How does a small protein hold a surface where oily side chains sit among acidic and basic ones? Grease asks for shape-filling, water-shy partners; charges ask for a partner of opposite sign or a hydrogen bond. A binder has to answer both demands within a few loops.

The surface belongs to a putative PBSX repressor from an unclassified Candidatus Accumulibacter, and the binder is a nanobody, which meets its target mainly through three loops, CDR1, CDR2 and CDR3. Every structure and every outcome here is computed by scoring modelled interfaces; nothing is measured in a laboratory.

Target sequence: MSDLDRVEIGGRIRQVRGDMTQKDFADRLGIGRTSVVRYEAGERSPDAEFIARAHAVLGIDPIWLLTGAGVGAPALTPEEYALLDNFRHSPPAAQKALKTTSDLLAQRDHPNGEAECA
Starting nanobody: EVQLVESGGGLVQPGGSLRLSCVGSGRGFSSYTVGWYRQAPGQEPEFLARIYSTGFTYYADSVKGRFTISRDLAKSTVYLQMDYLKPEDTAVYYCNAIFPPYNLSAWGQGTQVTVSS

Predicted starting complex, target first:
């Protein structure tokens, strides 16, 4: 991981912290204040435990935190986030039905199979 | 995008209480982080309280102990309970909903709170 990548991750961590102090943020995530300082400065990469806690406590998307997801690449919208969350909390039979429906609707909107009439 | 409508403002005597409501419409509101801010004329906006999609809350020191933020997912509503109100709490109160991965932000139109005898 390059120094530039760490700096960008650190900036997103600062954005996540928002209105909290570094002390309050560290306390709420169960980590040391020194770690927050180093992460935000780009001096150290966050470990998986930090990323998991940020997701569990604050609801922060790990992919966005690590990659910036919304920078020139497709990322989940709030609507897509809600759909995935609903899917994951649905029973297996409902999950199968939702997948089948989404597959059928996606084929309608992507006419790669326009020769289907033959 | 979500749209926000605040309500519950009004005139109240010092020491009184009000509960503000922020009703969110639009898909995905439950995944947004919602906060309350206030602005008095000629002043910069002041952060008051925030509630994350997980239910985690955070408060500005100026209102900690007097204000409580809460969320009712079934009603798509975030509340700000304001107790022990003082004349300096007089302001227009705004709710704001954000989704940090995309820097999406929505603001309500505001609700006036006036604390006066």
């Amino acid at each position: 991981m390059s120094d530039l990548d760490r700096v960008e991750i650190g900036g997103r961590i600062r954005q996540v912290r928002g209105d909290m102090t570094q002390k309050d943020f560290a306390d709420r995530l169960g980590i040391g204040r020194t770690s927050v300082v180093r992460y935000e400065a780009g001096e150290r990469s966050p470990d998986a435990e930090f990323i998991a806690r940020a997701h569990a406590v604050l609801g922060i998307d790990p992919i966005w935190l690590l990659t910036g997801a919304g920078v020139g690449a497709p990322a989940l919208t709030p609507e897509e986030y809600a759909l995935l969350d609903n899917f994951r909390h649905s029973p297996p039979a409902a999950q199968k039905a939702l997948k089948t429906t989404s597959d059928l609707l996606a084929q309608r909107d992507h006419p790669n199979g326009e020769a289907e009439c033959a | 995008e979500v749209q926000l409508v605040e309500s519950g403002g009004g005139l109240v005597q010092p020491g009184g209480s009000l509960r503000l409501s922020c009703v969110g419409s639009g898909r995905g509101f439950s995944s947004y982080t919602v906060g309350w801010y206030r602005q008095a004329p000629g002043q910069e906006p002041e952060f008051l309280a925030r509630i994350y999609s997980t239910g985690f809350t955070y408060y500005a020191d100026s209102v900690k102990g007097r204000f409580t933020i809460s969320r009712d997912l079934a009603k798509s509503t975030v509340y700000l309970q304001m107790d022990y109100l003082k004349p300096e709490d007089t302001a227009v109160y705004y709710c704001n909903a954000i989704f940090p991965p995309y820097n999406l932000s929505a603001w309500g139109q505001g609700t006036q709170v006036t604390v006066s005898s």

Residues are numbered sequentially along each chain. On the target, Met20, Val57, Leu58, Trp64 and Pro78 supply the grease, while Asp19, Asp24, Asp85 and Arg28 supply the charge. Each variant below is compared with the parent, the best design so far.

Begin in the binding loops. In the parent, the binder's Phe56 in CDR2 lies against the target's Met20, Arg28, Val57 and Leu58, and Phe99 in CDR3 rests on Pro78 and Tyr81. What happens with p.Phe56Tyr + p.Phe99Asn, which makes both positions more polar?

Prediction: computed binding goes up, and this variant becomes the parent. Tyr56 keeps Met20, Arg28 and Leu58, while Asn99 holds no steady contact and the neighbouring Tyr102 lets go of Leu76. The contacts do not explain the gain, and the two substitutions cannot be credited separately.

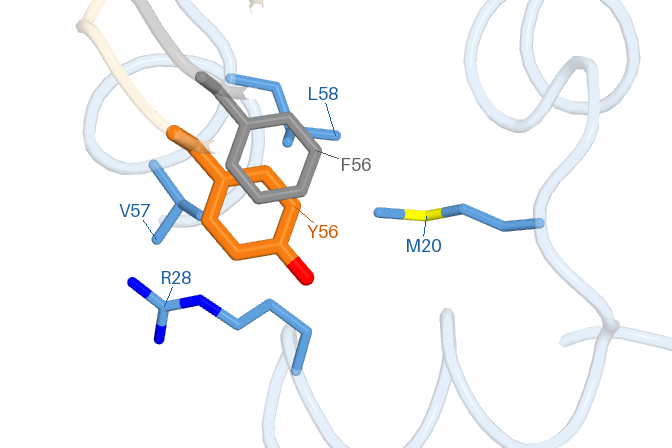
Close-up of p.Phe56Tyr, with the old side chain in gray, the new one in orange and the target's Met20, Arg28, Val57 and Leu58 in blue. Throughout, dashed lines are the polar contacts of just the one model drawn; some don't hold up in repeat predictions, and the text doesn't count them.

Now consider the binder's Tyr58, also in CDR2. It packs against the target's Met20 and Asp24, and hydrogen-bonds both to Asp24 and to the backbone of Thr21. Can a larger aromatic ring do the same work, as in p.Tyr58Trp?

Prediction: predicted affinity falls steeply, and the parent stays. The model finds no trustworthy placement for Trp58, so no new contacts can be read. A likely reason is the loss of tyrosine's hydroxyl group beside a polar, acidic patch.

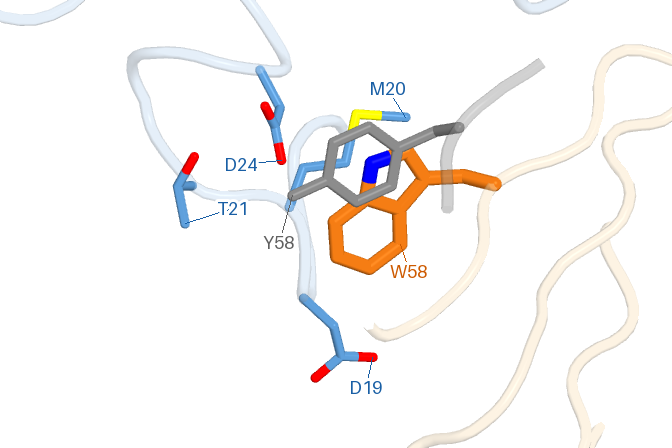
Close-up of p.Tyr58Trp beside the target's Asp19, Met20, Thr21 and Asp24.

What if grease is added in two places at once? In the parent, the binder's Ser53 in CDR2 only grazes the target's Leu58 and Gly59, and Pro101 in CDR3 leans on Trp64. The variant is p.Ser53Phe + p.Pro101Phe.

Prediction: this pair is predicted to bind far worse, and it is set aside. Neither phenylalanine settles into a reliable position. The contacts cannot say which substitution does the harm, or why.

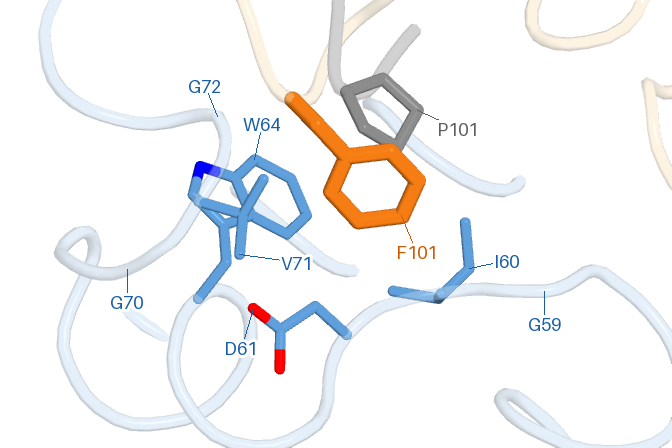
Close-up of p.Pro101Phe near the target's Gly59, Ile60, Asp61, Trp64, Gly70, Val71 and Gly72.

Return to Tyr58, with its packing on the target's Met20 and Asp24 and its hydrogen bonds to Asp24 and the Thr21 backbone. Suppose the ring goes altogether: how does the small, oily side chain of p.Tyr58Val fare?

Prediction: computed binding goes down by a large margin, so the parent is unchanged. Again the modelled interface is too uncertain to read. Valine, like tryptophan, lacks the hydroxyl, and that shared loss is a plausible cause.

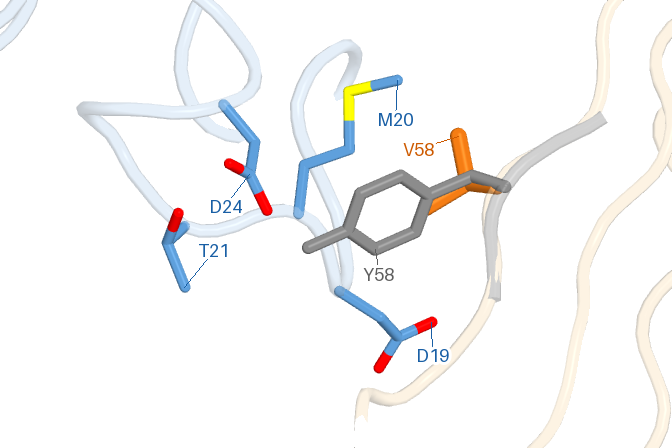
Close-up of p.Tyr58Val, with the variant laid onto the parent's pose, beside the target's Asp19, Met20, Thr21 and Asp24.

Turn to CDR1, where the parent's Gly26 and Tyr32 make no steady contact with the target. Does p.Gly26Ala + p.Tyr32Trp give this loop something to do?

Prediction: predicted affinity rises, and the pair is carried forward as the new parent. Trp32 now packs on the target's Tyr81 and hydrogen-bonds to it, Ala26 brushes Asn86, and the backbone of the binder's Gly28 hydrogen-bonds to Asp85. The large aromatic ring probably helps by meeting another ring, though the pair is never split.

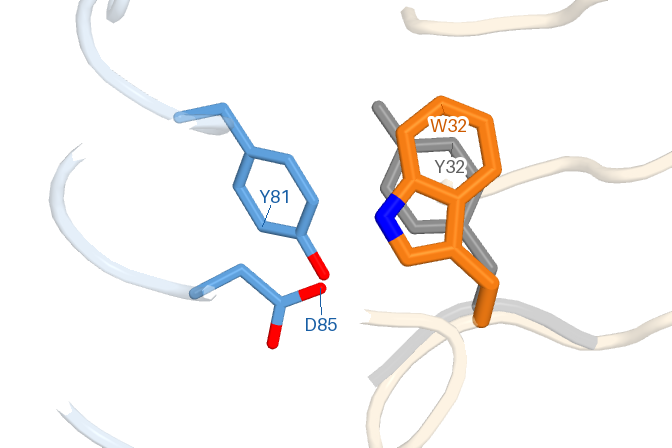
Close-up of p.Tyr32Trp, with the old binder laid onto the new pose, beside the target's Tyr81 and Asp85.

Would positive charge suit the middle of CDR2? There the binder's Tyr52 packs on the target's Met20 and Leu58 and hydrogen-bonds to the backbone of Val16, while Tyr56 covers Met20, Arg28 and Leu58. Take p.Tyr52Arg + p.Tyr56Lys.

Prediction: computed binding drops heavily, and the parent holds. No dependable contacts emerge for either new residue. Two charged side chains in place of aromatic ones, close to grease and to the target's own Arg28, are a likely liability, but the blame cannot be divided.

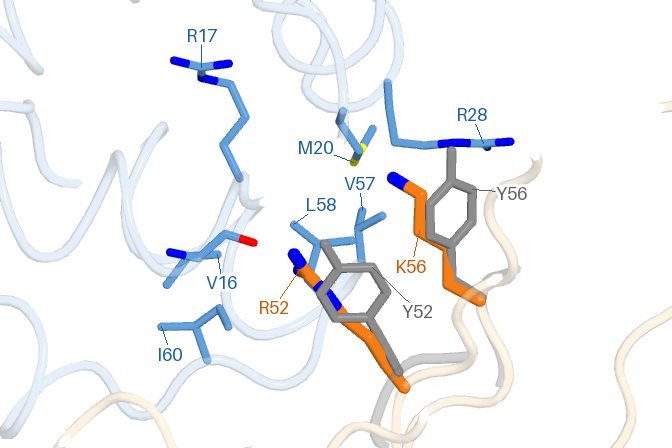
Close-up of p.Tyr52Arg + p.Tyr56Lys, with the variant laid onto the parent's pose, near the target's Val16, Arg17, Met20, Arg28, Val57, Leu58 and Ile60.

Gly28 in CDR1 has no side chain to offer, only the backbone hydrogen bond to the target's Asp85. What does an acidic side chain do there, in p.Gly28Glu?

Prediction: predicted affinity is essentially level, and the parent is kept. Glu28 sits near Asp85, a residue of like charge, but also packs on the target's His89. The unfavorable charge and the added contact may roughly cancel.

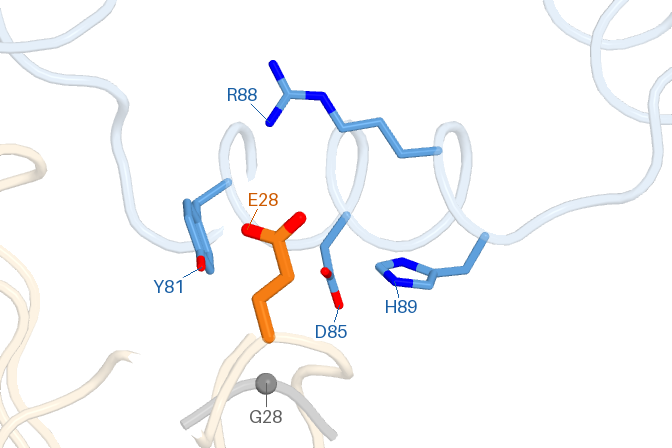
Close-up of p.Gly28Glu near the target's Tyr81, Asp85, Arg88 and His89.

Two residues along, the binder's Ser30 only skims the target's His89. Is p.Ser30Glu any more consequential?

Prediction: computed binding barely moves, and the parent remains. The modelled pose shifts, Glu30 finds no steady partner, and Gly28 loses its backbone bond to Asp85. Since Ser30 contributes little contact to begin with, replacing it may simply cost little.

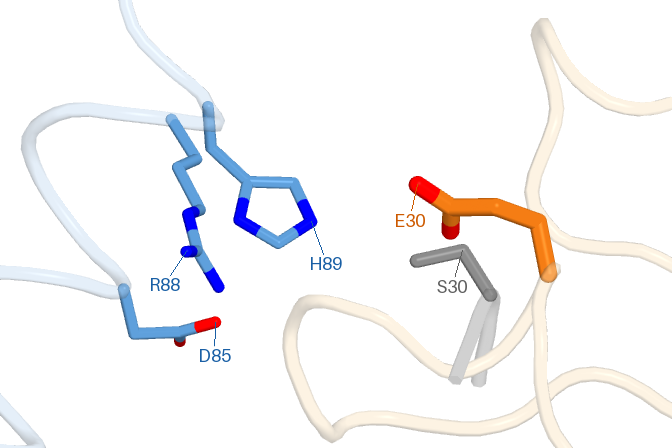
Close-up of p.Ser30Glu near the target's Asp85, Arg88 and His89.

Now test Tyr52 by itself. It packs on the target's Met20 and Leu58, and its side chain reaches the backbone of Val16 with a hydrogen bond. Is grease alone enough here, as in p.Tyr52Val?

Prediction: the variant is predicted to bind much worse, and the parent stands. The model cannot place the new side chain with confidence. Valine is smaller and cannot form a side-chain hydrogen bond, so both parts of tyrosine's role probably suffer.

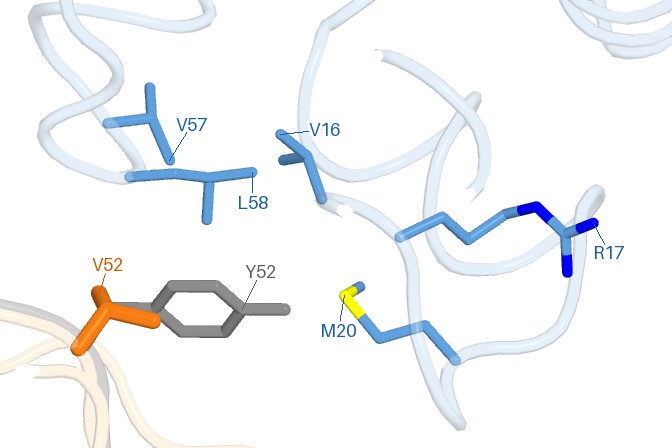
Close-up of p.Tyr52Val, with the variant laid onto the parent's pose, near the target's Val16, Arg17, Met20, Val57 and Leu58.

How much does the hydroxyl of Tyr56 matter, and how much the ring of Tyr102? The first residue rests on the target's Met20, Arg28 and Leu58; the second, in CDR3, packs on Val71 and Tyr81. The variant is p.Tyr56Phe + p.Tyr102Arg.

Prediction: predicted affinity is about the same, so nothing is carried forward. Phe56 keeps its neighbours and adds Val57, whereas Arg102 has no steady contact and Gly28's bond to Asp85 disappears. Keeping an aromatic ring at 56 may offset losses elsewhere.

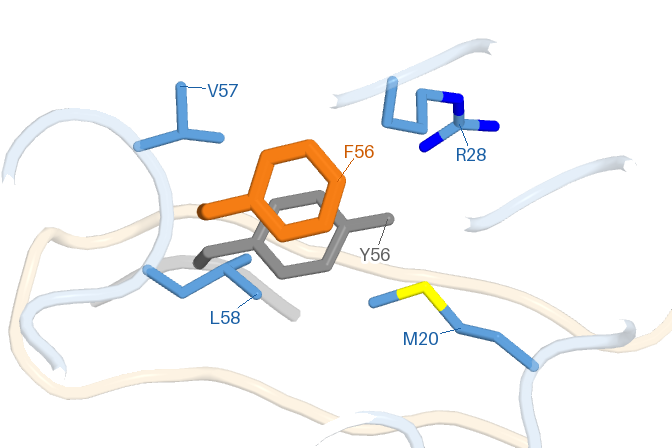
Close-up of p.Tyr56Phe with the target's Met20, Arg28, Val57 and Leu58.

What if hydroxyls are removed at 52 and 102 instead, leaving both rings? The binder's Tyr52 has its hydrogen bond to the target's Val16 backbone and its packing on Met20 and Leu58; Tyr102 touches Val71 and Tyr81. This is p.Tyr52Phe + p.Tyr102Phe.

Prediction: computed binding falls far below the parent's, and the parent is retained. Neither ring has a position worth interpreting. Phenylalanine cannot replace the side-chain hydrogen bond at 52, a likely factor, though the paired change at 102 leaves this unproven.

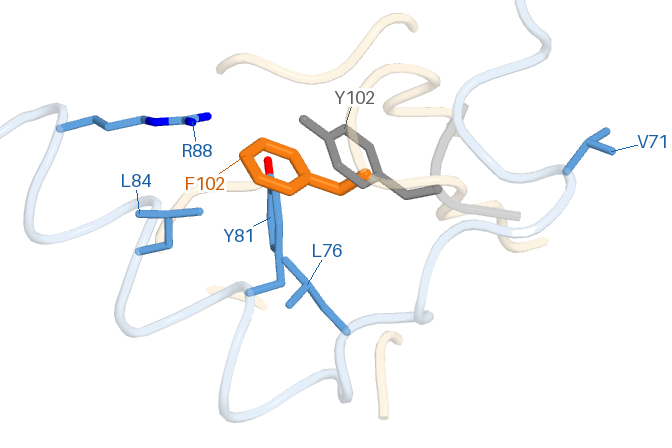
Close-up of p.Tyr102Phe near the target's Val71, Leu76, Tyr81, Leu84 and Arg88.

Then reverse the experiment at 52: keep a hydroxyl but lose the ring. In p.Gly28Val + p.Tyr52Thr, the parent's Gly28 gives up its place beside the target's Asp85, and Tyr52 its contacts with Val16, Met20 and Leu58. Is a hydroxyl sufficient?

Prediction: predicted affinity is much lower, and the parent continues. The interface is again poorly defined. Threonine is too small to match tyrosine's packing surface, which probably hurts, but the valine at 28 may share the blame.

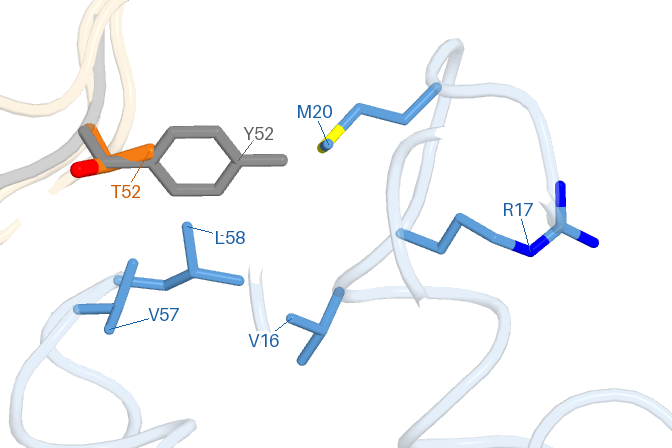
Close-up of p.Tyr52Thr, with the variant laid onto the parent's pose, near the target's Val16, Arg17, Met20, Val57 and Leu58.

The binder's Arg50, in CDR2, forms a salt bridge with the target's Asp19, while Tyr102 packs on Val71 and Tyr81. What becomes of the site with p.Arg50Phe + p.Tyr102Thr?

Prediction: the variant is predicted to bind far worse, leaving the parent in place. No firm contacts can be assigned to Phe50 or Thr102. Phenylalanine has no charge to pair with Asp19, so the lost salt bridge is a reasonable suspect, not an isolated cause.

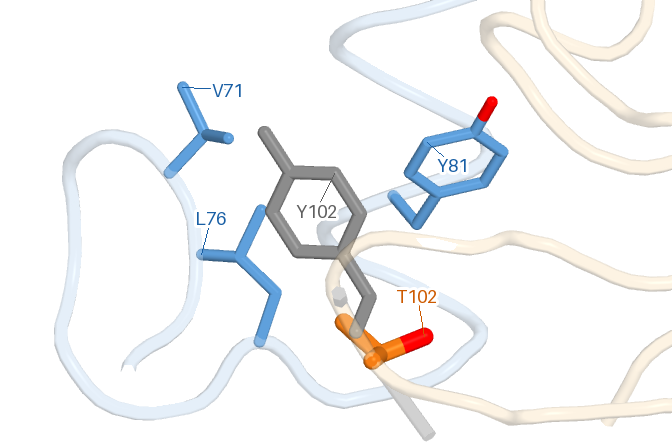
Close-up of p.Tyr102Thr, with the variant laid onto the parent's pose, near the target's Val71, Leu76 and Tyr81.

Phenylalanine comes back at 56, this time with a change in CDR1: p.Ala26Gly + p.Tyr56Phe. In the parent, Ala26 lightly touches the target's Asn86, and Tyr56 covers Met20, Arg28 and Leu58. Does the new partner matter?

Prediction: computed binding goes down, plainly but not drastically, and the parent stays. Phe56 again adds Val57, Gly26 touches nothing steadily, and the binder's Pro100 loses the target's Gln15. The contacts do not settle which substitution is responsible.

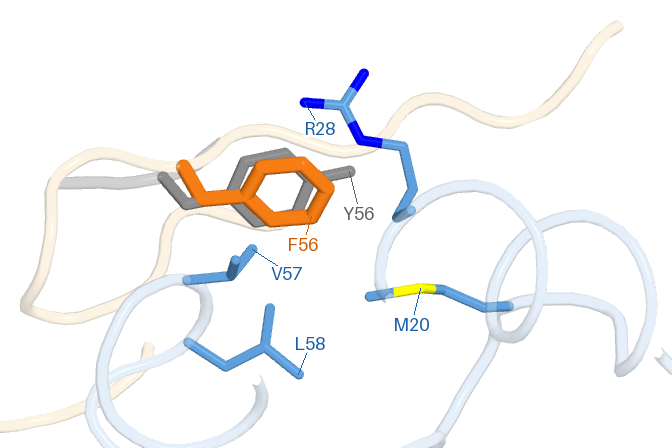
Close-up of p.Tyr56Phe, here paired with p.Ala26Gly, beside the target's Met20, Arg28, Val57 and Leu58.

Can an acid in CDR1 accompany a base in CDR2? Ser30 grazes the target's His89, and Tyr56 lies over Met20, Arg28 and Leu58. The variant is p.Ser30Asp + p.Tyr56Lys.

Prediction: predicted affinity falls by a wide margin, and the parent is untouched. The model gives no reliable view of either residue. Lysine brings positive charge towards the target's Arg28, a probable handicap, although aspartate at 30 is not ruled out.

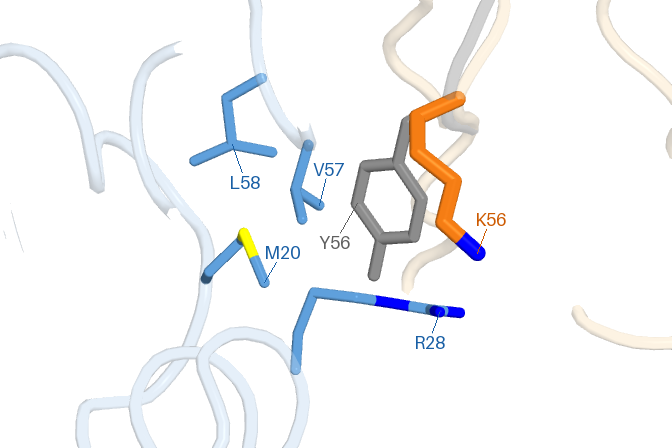
Close-up of p.Tyr56Lys, with the variant laid onto the parent's pose, near the target's Met20, Arg28, Val57 and Leu58.

Does CDR2 need its aromatic rings at both 56 and 58? Tyr56 packs on the target's Met20, Arg28 and Leu58; Tyr58 packs on Met20 and Asp24 and bonds to Asp24 and the Thr21 backbone. Consider p.Tyr56Leu + p.Tyr58Ser.

Prediction: computed binding is far lower, and the parent is kept. Nothing in the new pose is firm enough to interpret. Two rings vanish together, and the lost packing surface is a likely contributor.

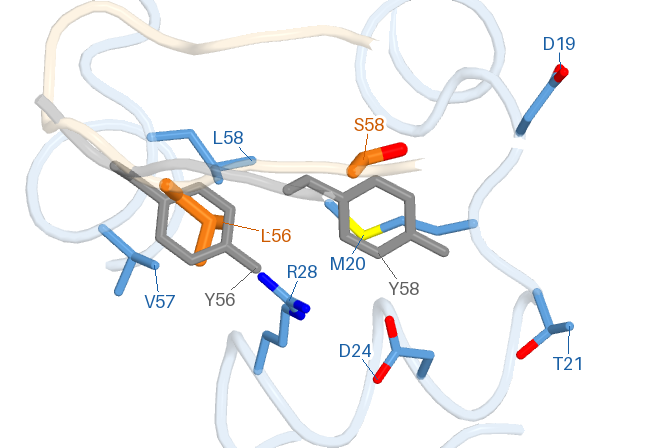
Close-up of p.Tyr56Leu + p.Tyr58Ser near the target's Asp19, Met20, Thr21, Asp24, Arg28, Val57 and Leu58.

In CDR3, the parent's Pro100 packs on the target's Gln15 and Trp64. Could a broad aromatic side chain use this spot more fully, as in p.Pro100Trp?

Prediction: predicted affinity rises, and the variant becomes the parent. Trp100 keeps Gln15 and Trp64 and adds Val16 and Ile60, while the side chain of the binder's Arg50 gains a hydrogen bond to the Val16 backbone. The larger aromatic surface probably accounts for much of the gain, since this substitution stands alone.

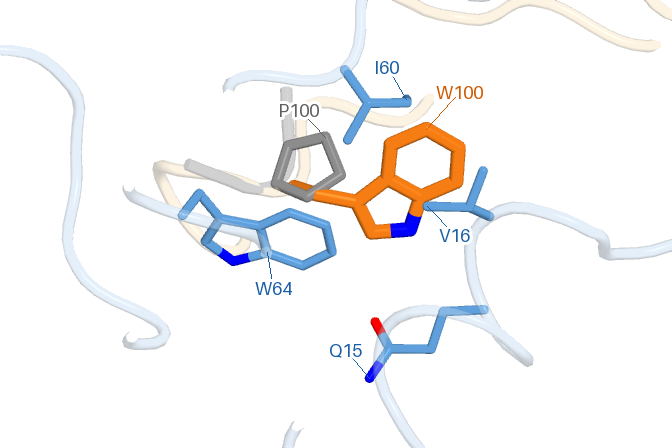
Close-up of p.Pro100Trp with the target's Gln15, Val16, Ile60 and Trp64.

With the series complete, this parent is the overall best. It is predicted to bind far better than the starting nanobody, through an interface modelled with moderate confidence.

Final nanobody: EVQLVESGGGLVQPGGSLRLSCVGSARGFSSWTVGWYRQAPGQEPEFLARIYSTGYTYYADSVKGRFTISRDLAKSTVYLQMDYLKPEDTAVYYCNAINWPYNLSAWGQGTQVTVSS

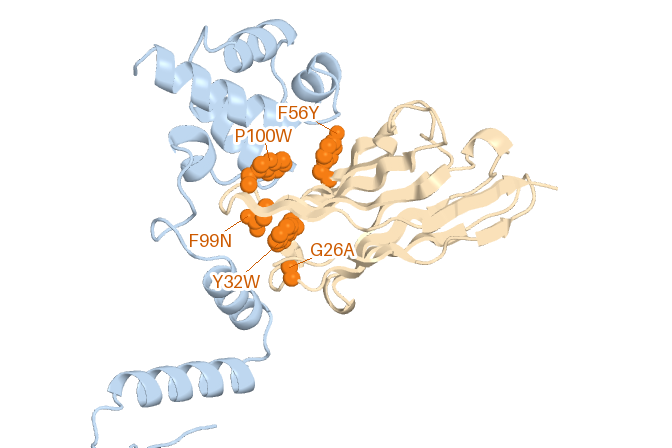
The whole final complex, with the target in pale blue, the binder in pale orange and the side chains that differ from the start as orange spheres.

So what does this target want from a binder? The predictions favor a CDR2 that mixes rings with polar groups. Position 58 has the clearest case for tyrosine: tryptophan and valine each fail alone, and the residue serves both Met20 and Asp24. Position 52 also favors tyrosine; valine alone is strongly unfavorable, and arginine, phenylalanine and threonine all appear in poor pairs. At 56, an aromatic ring is the safer choice. Phenylalanine gives a level result in one pair and a worse one in another, so the hydroxyl's value stays open, while lysine and leucine occur only in much weaker pairs.

Keep a positive charge at 50 to face the target's Asp19, with the caution that its only replacement is tested in a pair. In CDR3, tryptophan at 100 is favored on its own evidence, spreading over Gln15, Val16, Ile60 and Trp64. In CDR1, alanine at 26 with tryptophan at 32 helps as a pair, but Trp32's contact with Tyr81 is not among the main contacts of the final model. Glutamate at 28 or 30 brings no predicted benefit.

What is best avoided is trading the CDR2 tyrosines for small or charged side chains, or assuming that extra grease always helps: phenylalanines at 53 and 101 together are strongly disfavored. Position 102 remains unresolved, because every change there comes with another.